# Editing a nanobody against RNA polymerase subunit delta

The surface covered by this nanobody was a largely helical face of DNA-directed RNA polymerase subunit delta from Spiroplasma, with strands along one side. It offered aromatic rings and other nonpolar groups, interspersed with charged side chains.

Target sequence: MQNETLIEIAYSFLCKKEKSSFNEIWTHVKKQCNISKENEEKFAGELYTGMILNANFFLKNDKFWYKRSEVSLEEIKEQLTRVEIPSNKEDE

Starting nanobody: QVQLQESGGGLVQPGGSLRLSCAASGSTMRLVIYGWYRQPPGKQREWVATIYLDGMTRYADSVKGRFAISRDNAKNTVYLQMNDLKPEDTAVYYCNAYTLYDSSWGQGTQVTVSS

Structure prediction before any mutation:
């Protein structure tokens, strides 16, 4: 199953909702793609990383996924400035 | 390139508890997914638990209700709390972590559950 197919199914599901948890999205995708139990963790990981990289998805601090088009620019900027940066100790 | 180091393994009696730790270093990228796997003696490596960036967790049926995975992003560390341990939990436990572009494995820590 190509990653793009999983992403398309995930986005179609998300479009029917205001927001969704990853578990809800994954449950839908798994069912739609008949993903075998042996491959579940592989494809769940691929979907999750694909959603992080995909411009149509946005993960808010409430831990729900939203359509990027429905998240205000103001909130996007606020979340980017609140993201913890692993190392901010420049030459200390 | 992320480097992972497990610790906390050891010998424990049935019914006992252990807490495994996996410290990540060497990456400038945020780690997206952590997982624990185990390899019992003479068997293939099997999935145990996964924790995602948003804090969602998933568990193998054999450990559900007994094991808990957690992460501390400030320390780049993932934990596996193992309770009510059974002899069949005996294995080398490996942590695994994903960035957006690659994944890494630790070297493993031995857990032995025996009376």
């Amino acid at each position: 199953m190509q990653n793009e197919t999983l992403i398309e199914i995930a986005y179609s599901f998300l479009c029917k909702k205001e927001k969704s948890s990853f578990n809800e999205i994954w449950t839908h995708v798994k069912k739609q793609c008949n993903i075998s139990k042996e491959n579940e963790e592989k494809f769940a990981g691929e979907l999750y990383t694909g959603m992080i990289l995909n411009a149509n998805f946005f993960l808010k601090n409430d831990k729900f996924w939203y359509k990027r088009s429905e998240v205000s620019l103001e909130e996007i900027k606020e979340q980017l400035t609140r993201v913890e940066i692993p190392s901010n100790k420049e030459d200390e | 390139q992320v480097q992972l180091q497990e610790s906390g393994g050891g010998l424990v009696q049935p019914g006992g508890s252990l807490r495994l730790s996996c410290a990540a270093s060497g990456s400038t990228m945020r780690l997206v997914i952590y997982g624990w796997y185990r390899q019992p003696p003479g068997k293939q490596r099997e999935w145990v638990a996964t924790i995602y960036l948003d804090g969602m967790t998933r568990y193998a049926d054999s450990v559900k209700g007994r094991f808990a995975i957690s992460r501390d992003n400030a320390k780049n560390t993932v934990y596996l709390q193992m309770n009510d341990l059974k002899p069949e939990d005996t294995a080398v436990y490996y942590c695994n972590a994903y960035t957006l572009y690659d994944s890494s494995w630790g070297q493993g820590t031995q857990v032995t559950v025996s009376s």

The structures, and every change in binding described here, came from computation rather than measurement. Residues are numbered sequentially along each chain, not by an antibody scheme.

In the starting model, the binder's Val32 and Ile33 in CDR1, with Tyr52 and Leu53 in CDR2, gathered around target Tyr48. Binder Tyr52 and Met56 lay against target Phe22, while binder Trp47, Thr50 and Arg58 met target Glu41. From CDR3, Leu100 reached target Ile52 and Leu53. Each mutant was built on and compared with the baseline, the best design up to that point.

## Y52S, R58K and Y101S

Carrying Y52S, R58K and Y101S, the binder was predicted to interact with the target more weakly than the baseline did. Binder Tyr52 had rested on target Phe22 and Tyr48, Arg58 had formed a salt bridge with target Glu41, and Tyr101 had grazed target Leu53. The mutant had no reliable pose, so its new contacts could not be read. Serine cannot replace a ring between two aromatic neighbors, which made Y52S a plausible cause, but the edits were not separated.

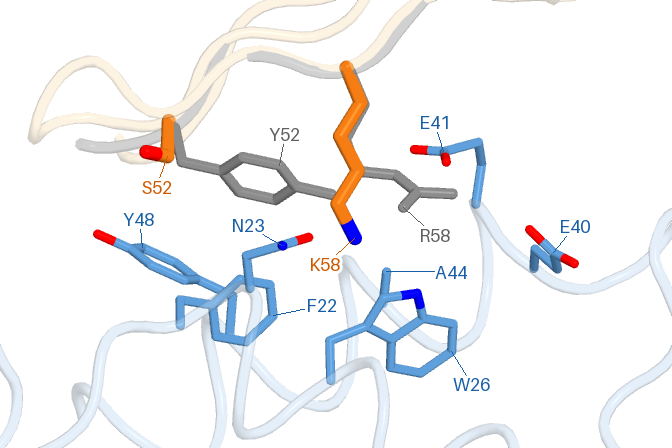
R58K and Y52S laid onto the baseline pose near target Phe22, Glu41 and Tyr48, with old side chains in gray, new ones in orange and target residues in blue. Here and below, any dashes link polar atoms that lie close in one sampled model; the text goes by what most predictions agree on, which may be fewer bonds.

## M56A, R58K and T99M

M56A, R58K and T99M together gave a worse binder in the prediction. Alanine removed most of the side chain with which binder Met56 had touched target Phe22. Lysine kept the charge at binder position 58 but changed its reach and hydrogen-bonding geometry, and methionine added bulk where binder Thr99 had only brushed target Thr49. The model found no dependable placement, and no single edit could be blamed.

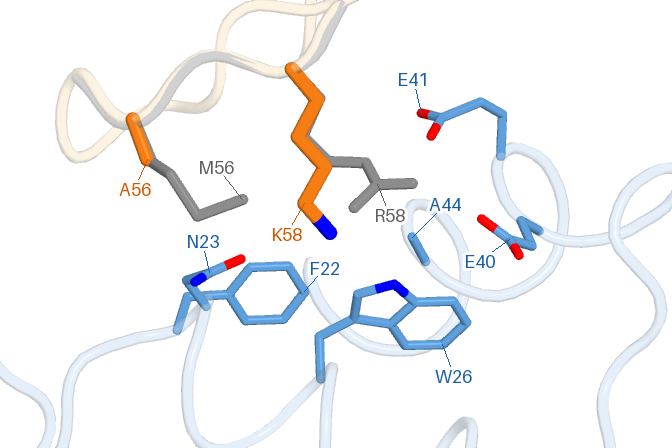
R58K and M56A laid onto the baseline pose near target Phe22, Trp26 and Glu41.

## M56S

The computed effect of M56S was to destabilize the complex. Methionine's flexible, nonpolar side chain had suited the ring of target Phe22, whereas the shorter, polar serine left the binder without a convincing pose. With the rest of the starting binder unchanged, serine apparently could not make up for that packing.

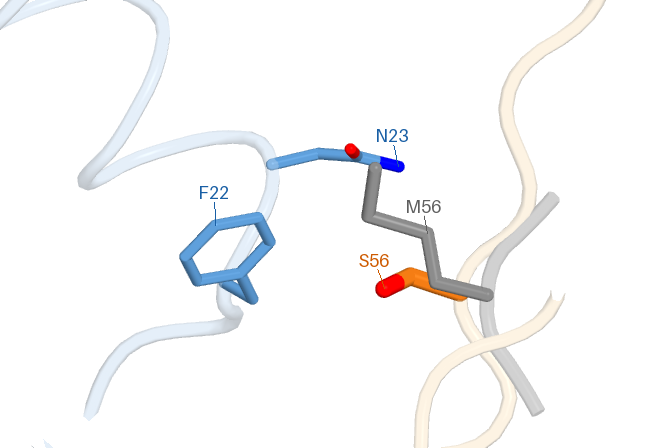
M56S beside target Phe22 and Asn23.

## L53S

The L53S mutant lost predicted affinity. Binder Leu53 had leaned on target Tyr48, and with serine there the binding position became uncertain. Because this edit stood alone, it suggested that a sizable nonpolar side chain was useful against the tyrosine ring.

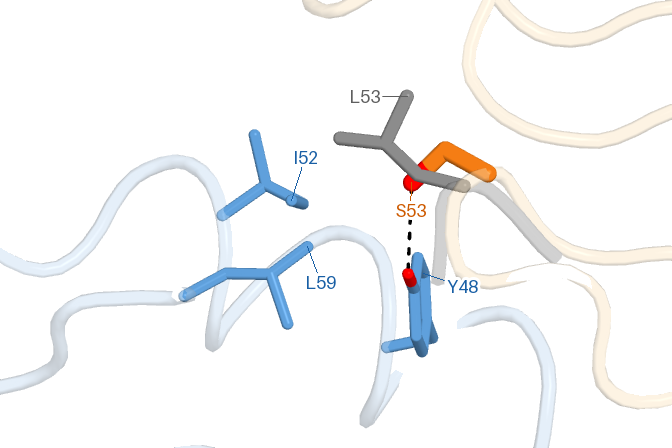
L53S beside target Tyr48, Ile52 and Leu59.

## R58L

For the R58L mutant, the modelled interface bound worse. Binder Arg58 had been in a mixed environment, paired with target Glu41 but also close to the positive charge of target Lys30. Leucine removed both the attraction and the possible repulsion, and no trustworthy pose emerged. In this background, losing the salt bridge seemed to cost more than it saved. The starting design remained the baseline.

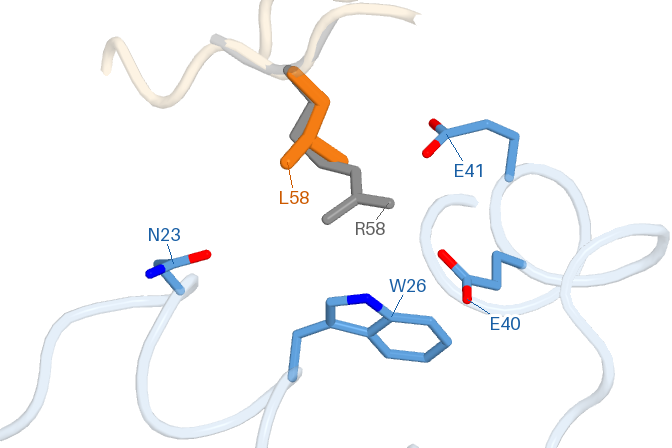
R58L laid onto the baseline pose near target Trp26, Glu40 and Glu41.

## D54F, L100F and Y101K

If D54F, L100F and Y101K were made, the prediction was that binding would be compromised. Binder Asp54 had sat against target Leu59 and Lys63, Leu100 against target Ile52 and Leu53, and Tyr101 at the edge of target Leu53. The new rings might have crowded these sites, and D54F also removed a negative charge beside a lysine. Without a settled pose or separate edits, these explanations stayed tentative.

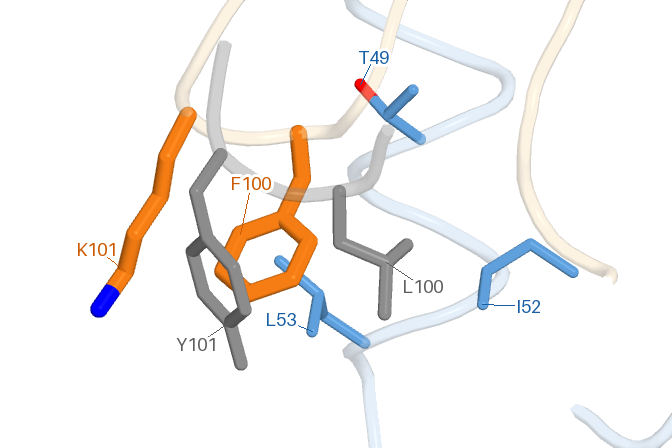
L100F and Y101K laid onto the baseline pose near target Thr49, Ile52 and Leu53.

## I33M, M56S and R58L

With I33M, M56S and R58L, the binder formed a far stronger predicted interaction than the baseline, and its pose shifted. Binder Met33 covered target Gly45 and Tyr48, as isoleucine had. Binder Ser56 still touched target Phe22 and added a hydrogen bond to target Asn23. Binder Leu58 gave up arginine's salt bridge and its proximity to target Lys30, settling on target Trp26, whose broad ring suits a nonpolar partner.

The changes spread beyond the edited positions. Binder Tyr37, in the framework, now packed against and hydrogen-bonded to target Glu41, and binder Asp54 gained a hydrogen bond to target Trp65. Binder Val32 lost contact with target Tyr48.

M56S and R58L had each fared worse alone, so their value depended on context. The shifted pose may have let both find new partners, with Tyr37 compensating at Glu41. Since I33M was never tried alone, the credit belonged to the combination. All three edits entered the baseline.

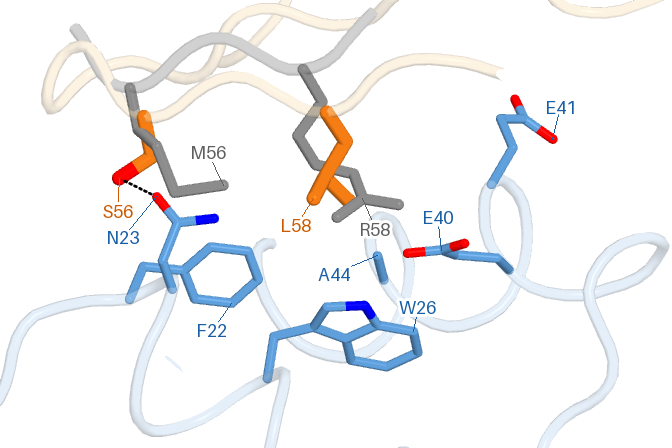
R58L and M56S near target Phe22, Asn23, Trp26 and Glu41.

## G55D

G55D made a better binder by prediction and was carried forward. Binder Gly55 had made no lasting contact, while the aspartate came lightly into touch with target Lys63. The pose shifted again, and neighboring binder Asp54 gained a hydrogen bond to target Tyr48. Opposite charges may have helped, as may the repositioning of CDR2.

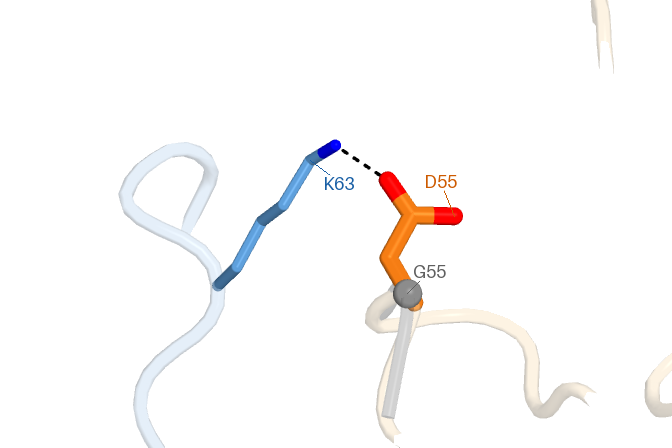
G55D beside target Lys63.

## Y98R

Y98R was computed to stabilize the complex, and it too joined the baseline. Binder Tyr98 had packed against target Thr49, whereas arginine only skimmed target Glu41 and Gly45. A positive charge near the glutamate could have been favorable, but no salt bridge appeared, and the contacts did not readily explain the gain.

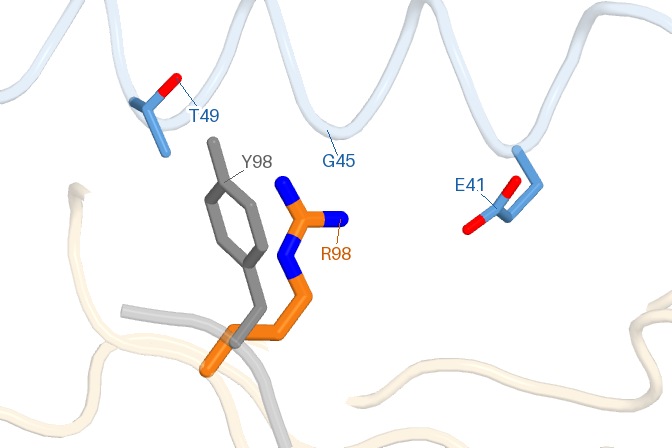
Y98R near target Glu41, Gly45 and Thr49.

## L58Q

The L58Q mutant suffered a large loss of predicted affinity. Binder Leu58 had rested on target Trp26, and glutamine left no credible pose. The two side chains are fairly similar in size, but glutamine ends in a polar amide that is costly to bury without partners. This suggested that, in the shifted pose, the Trp26 patch needed nonpolar cover.

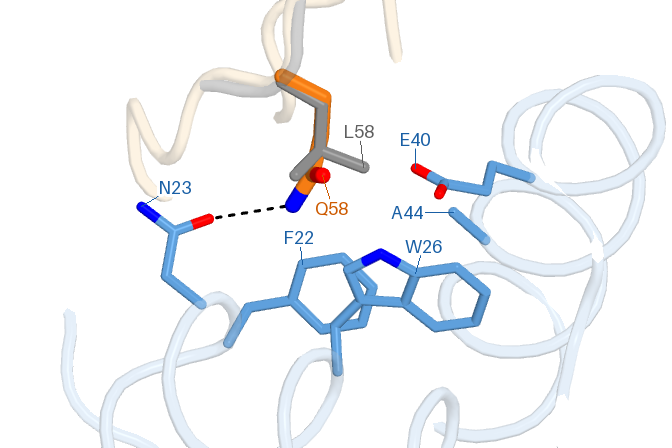
L58Q near target Phe22, Trp26 and Glu40.

## M29S, T57L and S103N

For the mutant with M29S, T57L and S103N, the modelled interface bound about as well as before. Serine at binder position 29 gave up a marginal contact with target Glu84, in a loop. Binder position 57 kept its hydrogen bond to target Asn23, which came from the backbone, and position 103 had no persistent contact with either side chain. The edits were not kept.

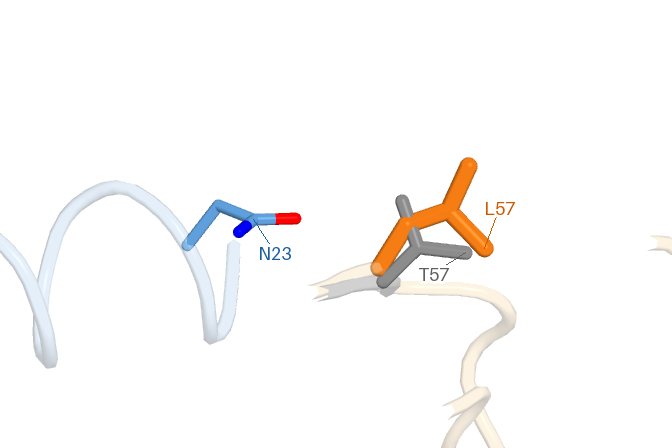
T57L, from the triple mutant, beside target Asn23.

## T57L

If T57L were made alone, binding would probably be almost untouched, according to the model. The backbone hydrogen bond to target Asn23 again survived, as might be expected of a bond that does not use the side chain. Binder Leu58 picked up contact with target Glu40, but this brought no clear benefit, and the baseline kept threonine.

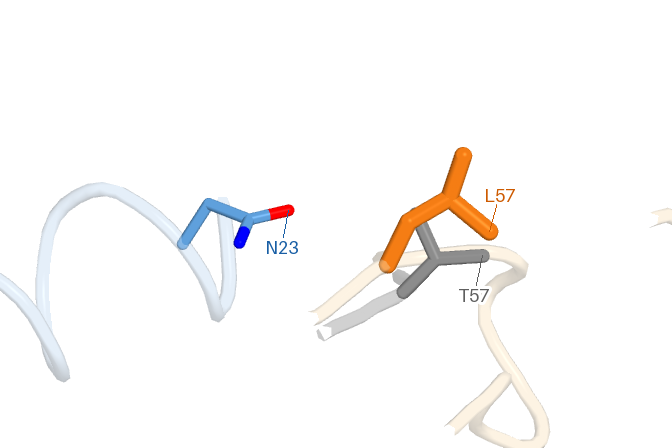
T57L beside target Asn23.

## S103N

Carrying S103N alone, the binder roughly matched the baseline in predicted binding. Neither serine nor asparagine at this CDR3 position engaged the target consistently, so exchanging one small polar group for another probably had little to act on. The baseline was unchanged.

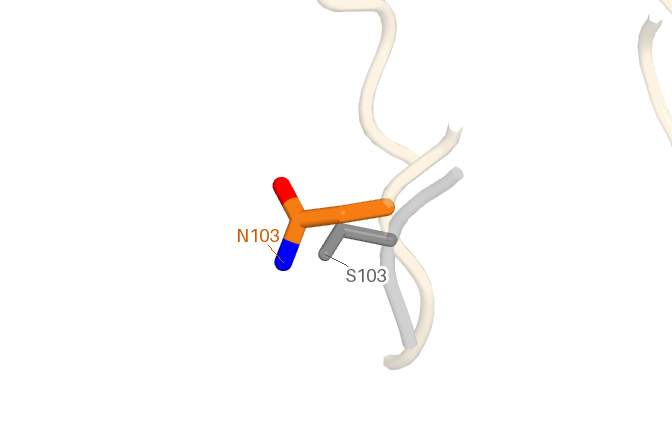
S103N, with no target residue close enough to be drawn.

## T28I

T28I brought no appreciable change in predicted binding. This CDR1 position held no stable contact as threonine or as isoleucine, so the added nonpolar surface apparently found nothing to cover. The edit was left out.

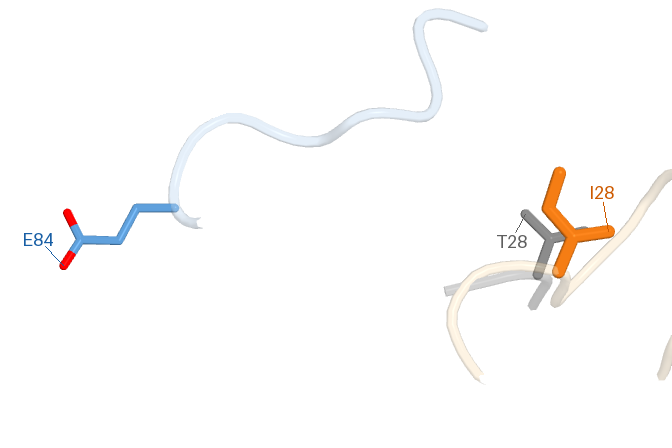
T28I with target Glu84.

## L53A, D54T and S56R

Together, L53A, D54T and S56R were computed to destabilize the complex severely, and the binder adopted a different pose. In the baseline, binder Leu53 and Asp54 had both packed against target Tyr48 and Leu59 and made backbone hydrogen bonds to Tyr48. Asp54 had also touched target Lys63 and bonded through its side chain to target Tyr48 and Trp65, while Ser56 had engaged target Phe22 and Asn23.

In the mutant, binder Ala53 merely brushed target Ile52 and Leu53, Thr54 lay on target Leu53, and Arg56 approached the like charge of target Arg68. Disrupting the CDR2 network probably cost the binder its placement, though each edit's share was unknown.

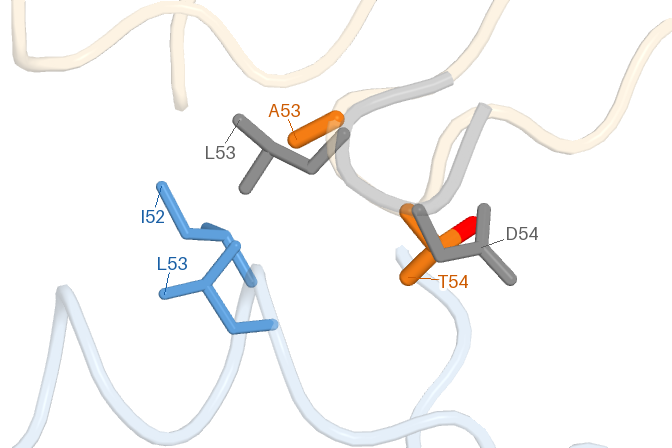
D54T and L53A near target Ile52 and Leu53, with the old binder laid onto the new pose.

## Y52R, S56K and L58F

The mutant combining Y52R, S56K and L58F lost much of its predicted affinity and had no well-defined pose. Long, positively charged side chains replaced binder Tyr52, which had contacted target Phe22 and Tyr48, and Ser56, which had fitted against target Phe22 and Asn23. Phenylalanine kept binder position 58 nonpolar but brought a larger, stiffer group to target Trp26. Buried charge or crowding could have been responsible, and none of the edits was retained.

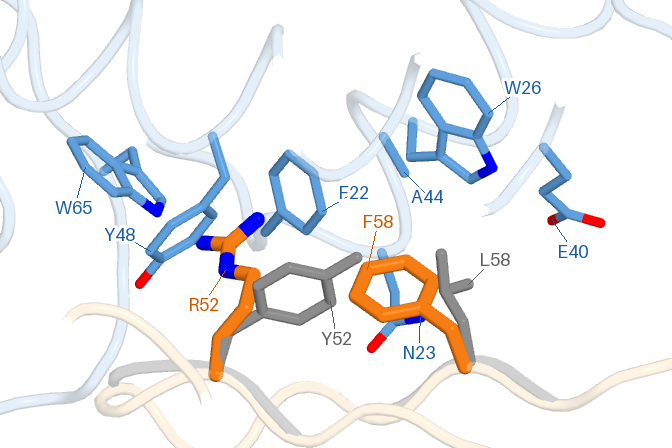
Y52R and L58F laid onto the baseline pose near target Phe22, Trp26 and Tyr48.

## The final design

The best design overall carried I33M, G55D, M56S, R58L and Y98R. It was predicted to bind far better than the starting nanobody, with a confidently modelled interface.

Final nanobody: QVQLQESGGGLVQPGGSLRLSCAASGSTMRLVMYGWYRQPPGKQREWVATIYLDDSTLYADSVKGRFAISRDNAKNTVYLQMNDLKPEDTAVYYCNARTLYDSSWGQGTQVTVSS

In its model, binder Asp55 formed a salt bridge with target Lys63, although binder Arg71 placed a like charge nearby. In the framework, binder Asp61 paired with target Lys37. Binder Val32 rested on target Ile52, and Leu100 covered target Thr49, Ile52 and Leu53.

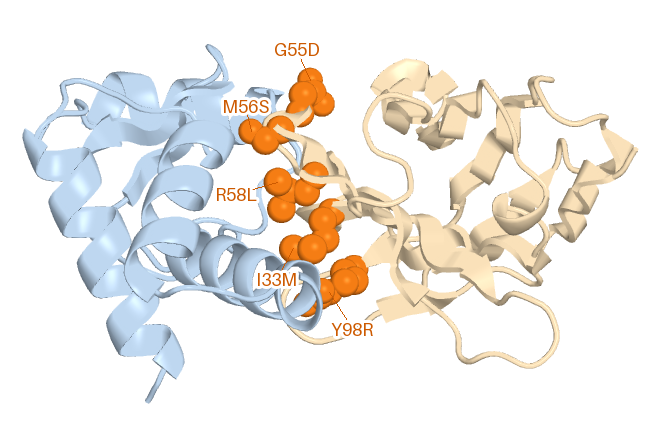
The whole final complex, with the target in pale blue, the binder in pale orange and side chains that differ from the start as orange spheres.

## What this target wants from a binder

The predictions favored an interface carried by CDR2, with nonpolar cover for the target's aromatic rings: binder Tyr52 against Phe22 and Tyr48, Leu53 against Tyr48 and Leu59, and Leu58 against Trp26. Binder Met33, Ser56 and Leu58 were favored as a set, with the small serine hydrogen-bonding to target Asn23.

Around that core, the models favored aspartates at binder positions 54 and 55, facing target Tyr48, Trp65 and Lys63. Binder Tyr37 and Trp47 covered target Glu41, Leu100 supplied nonpolar contact from CDR3, and arginine was preferred to tyrosine at position 98 for unclear reasons. The edits tried at binder positions 28, 29, 57 and 103 made little predicted difference.

The predictions argued against shrinking binder Leu53, putting glutamine opposite target Trp26, or introducing M56S or R58L singly into the starting design. Less certainly, because those edits came in groups, they also disfavored replacing binder Tyr52 or Asp54, or placing a long, positively charged side chain at position 56.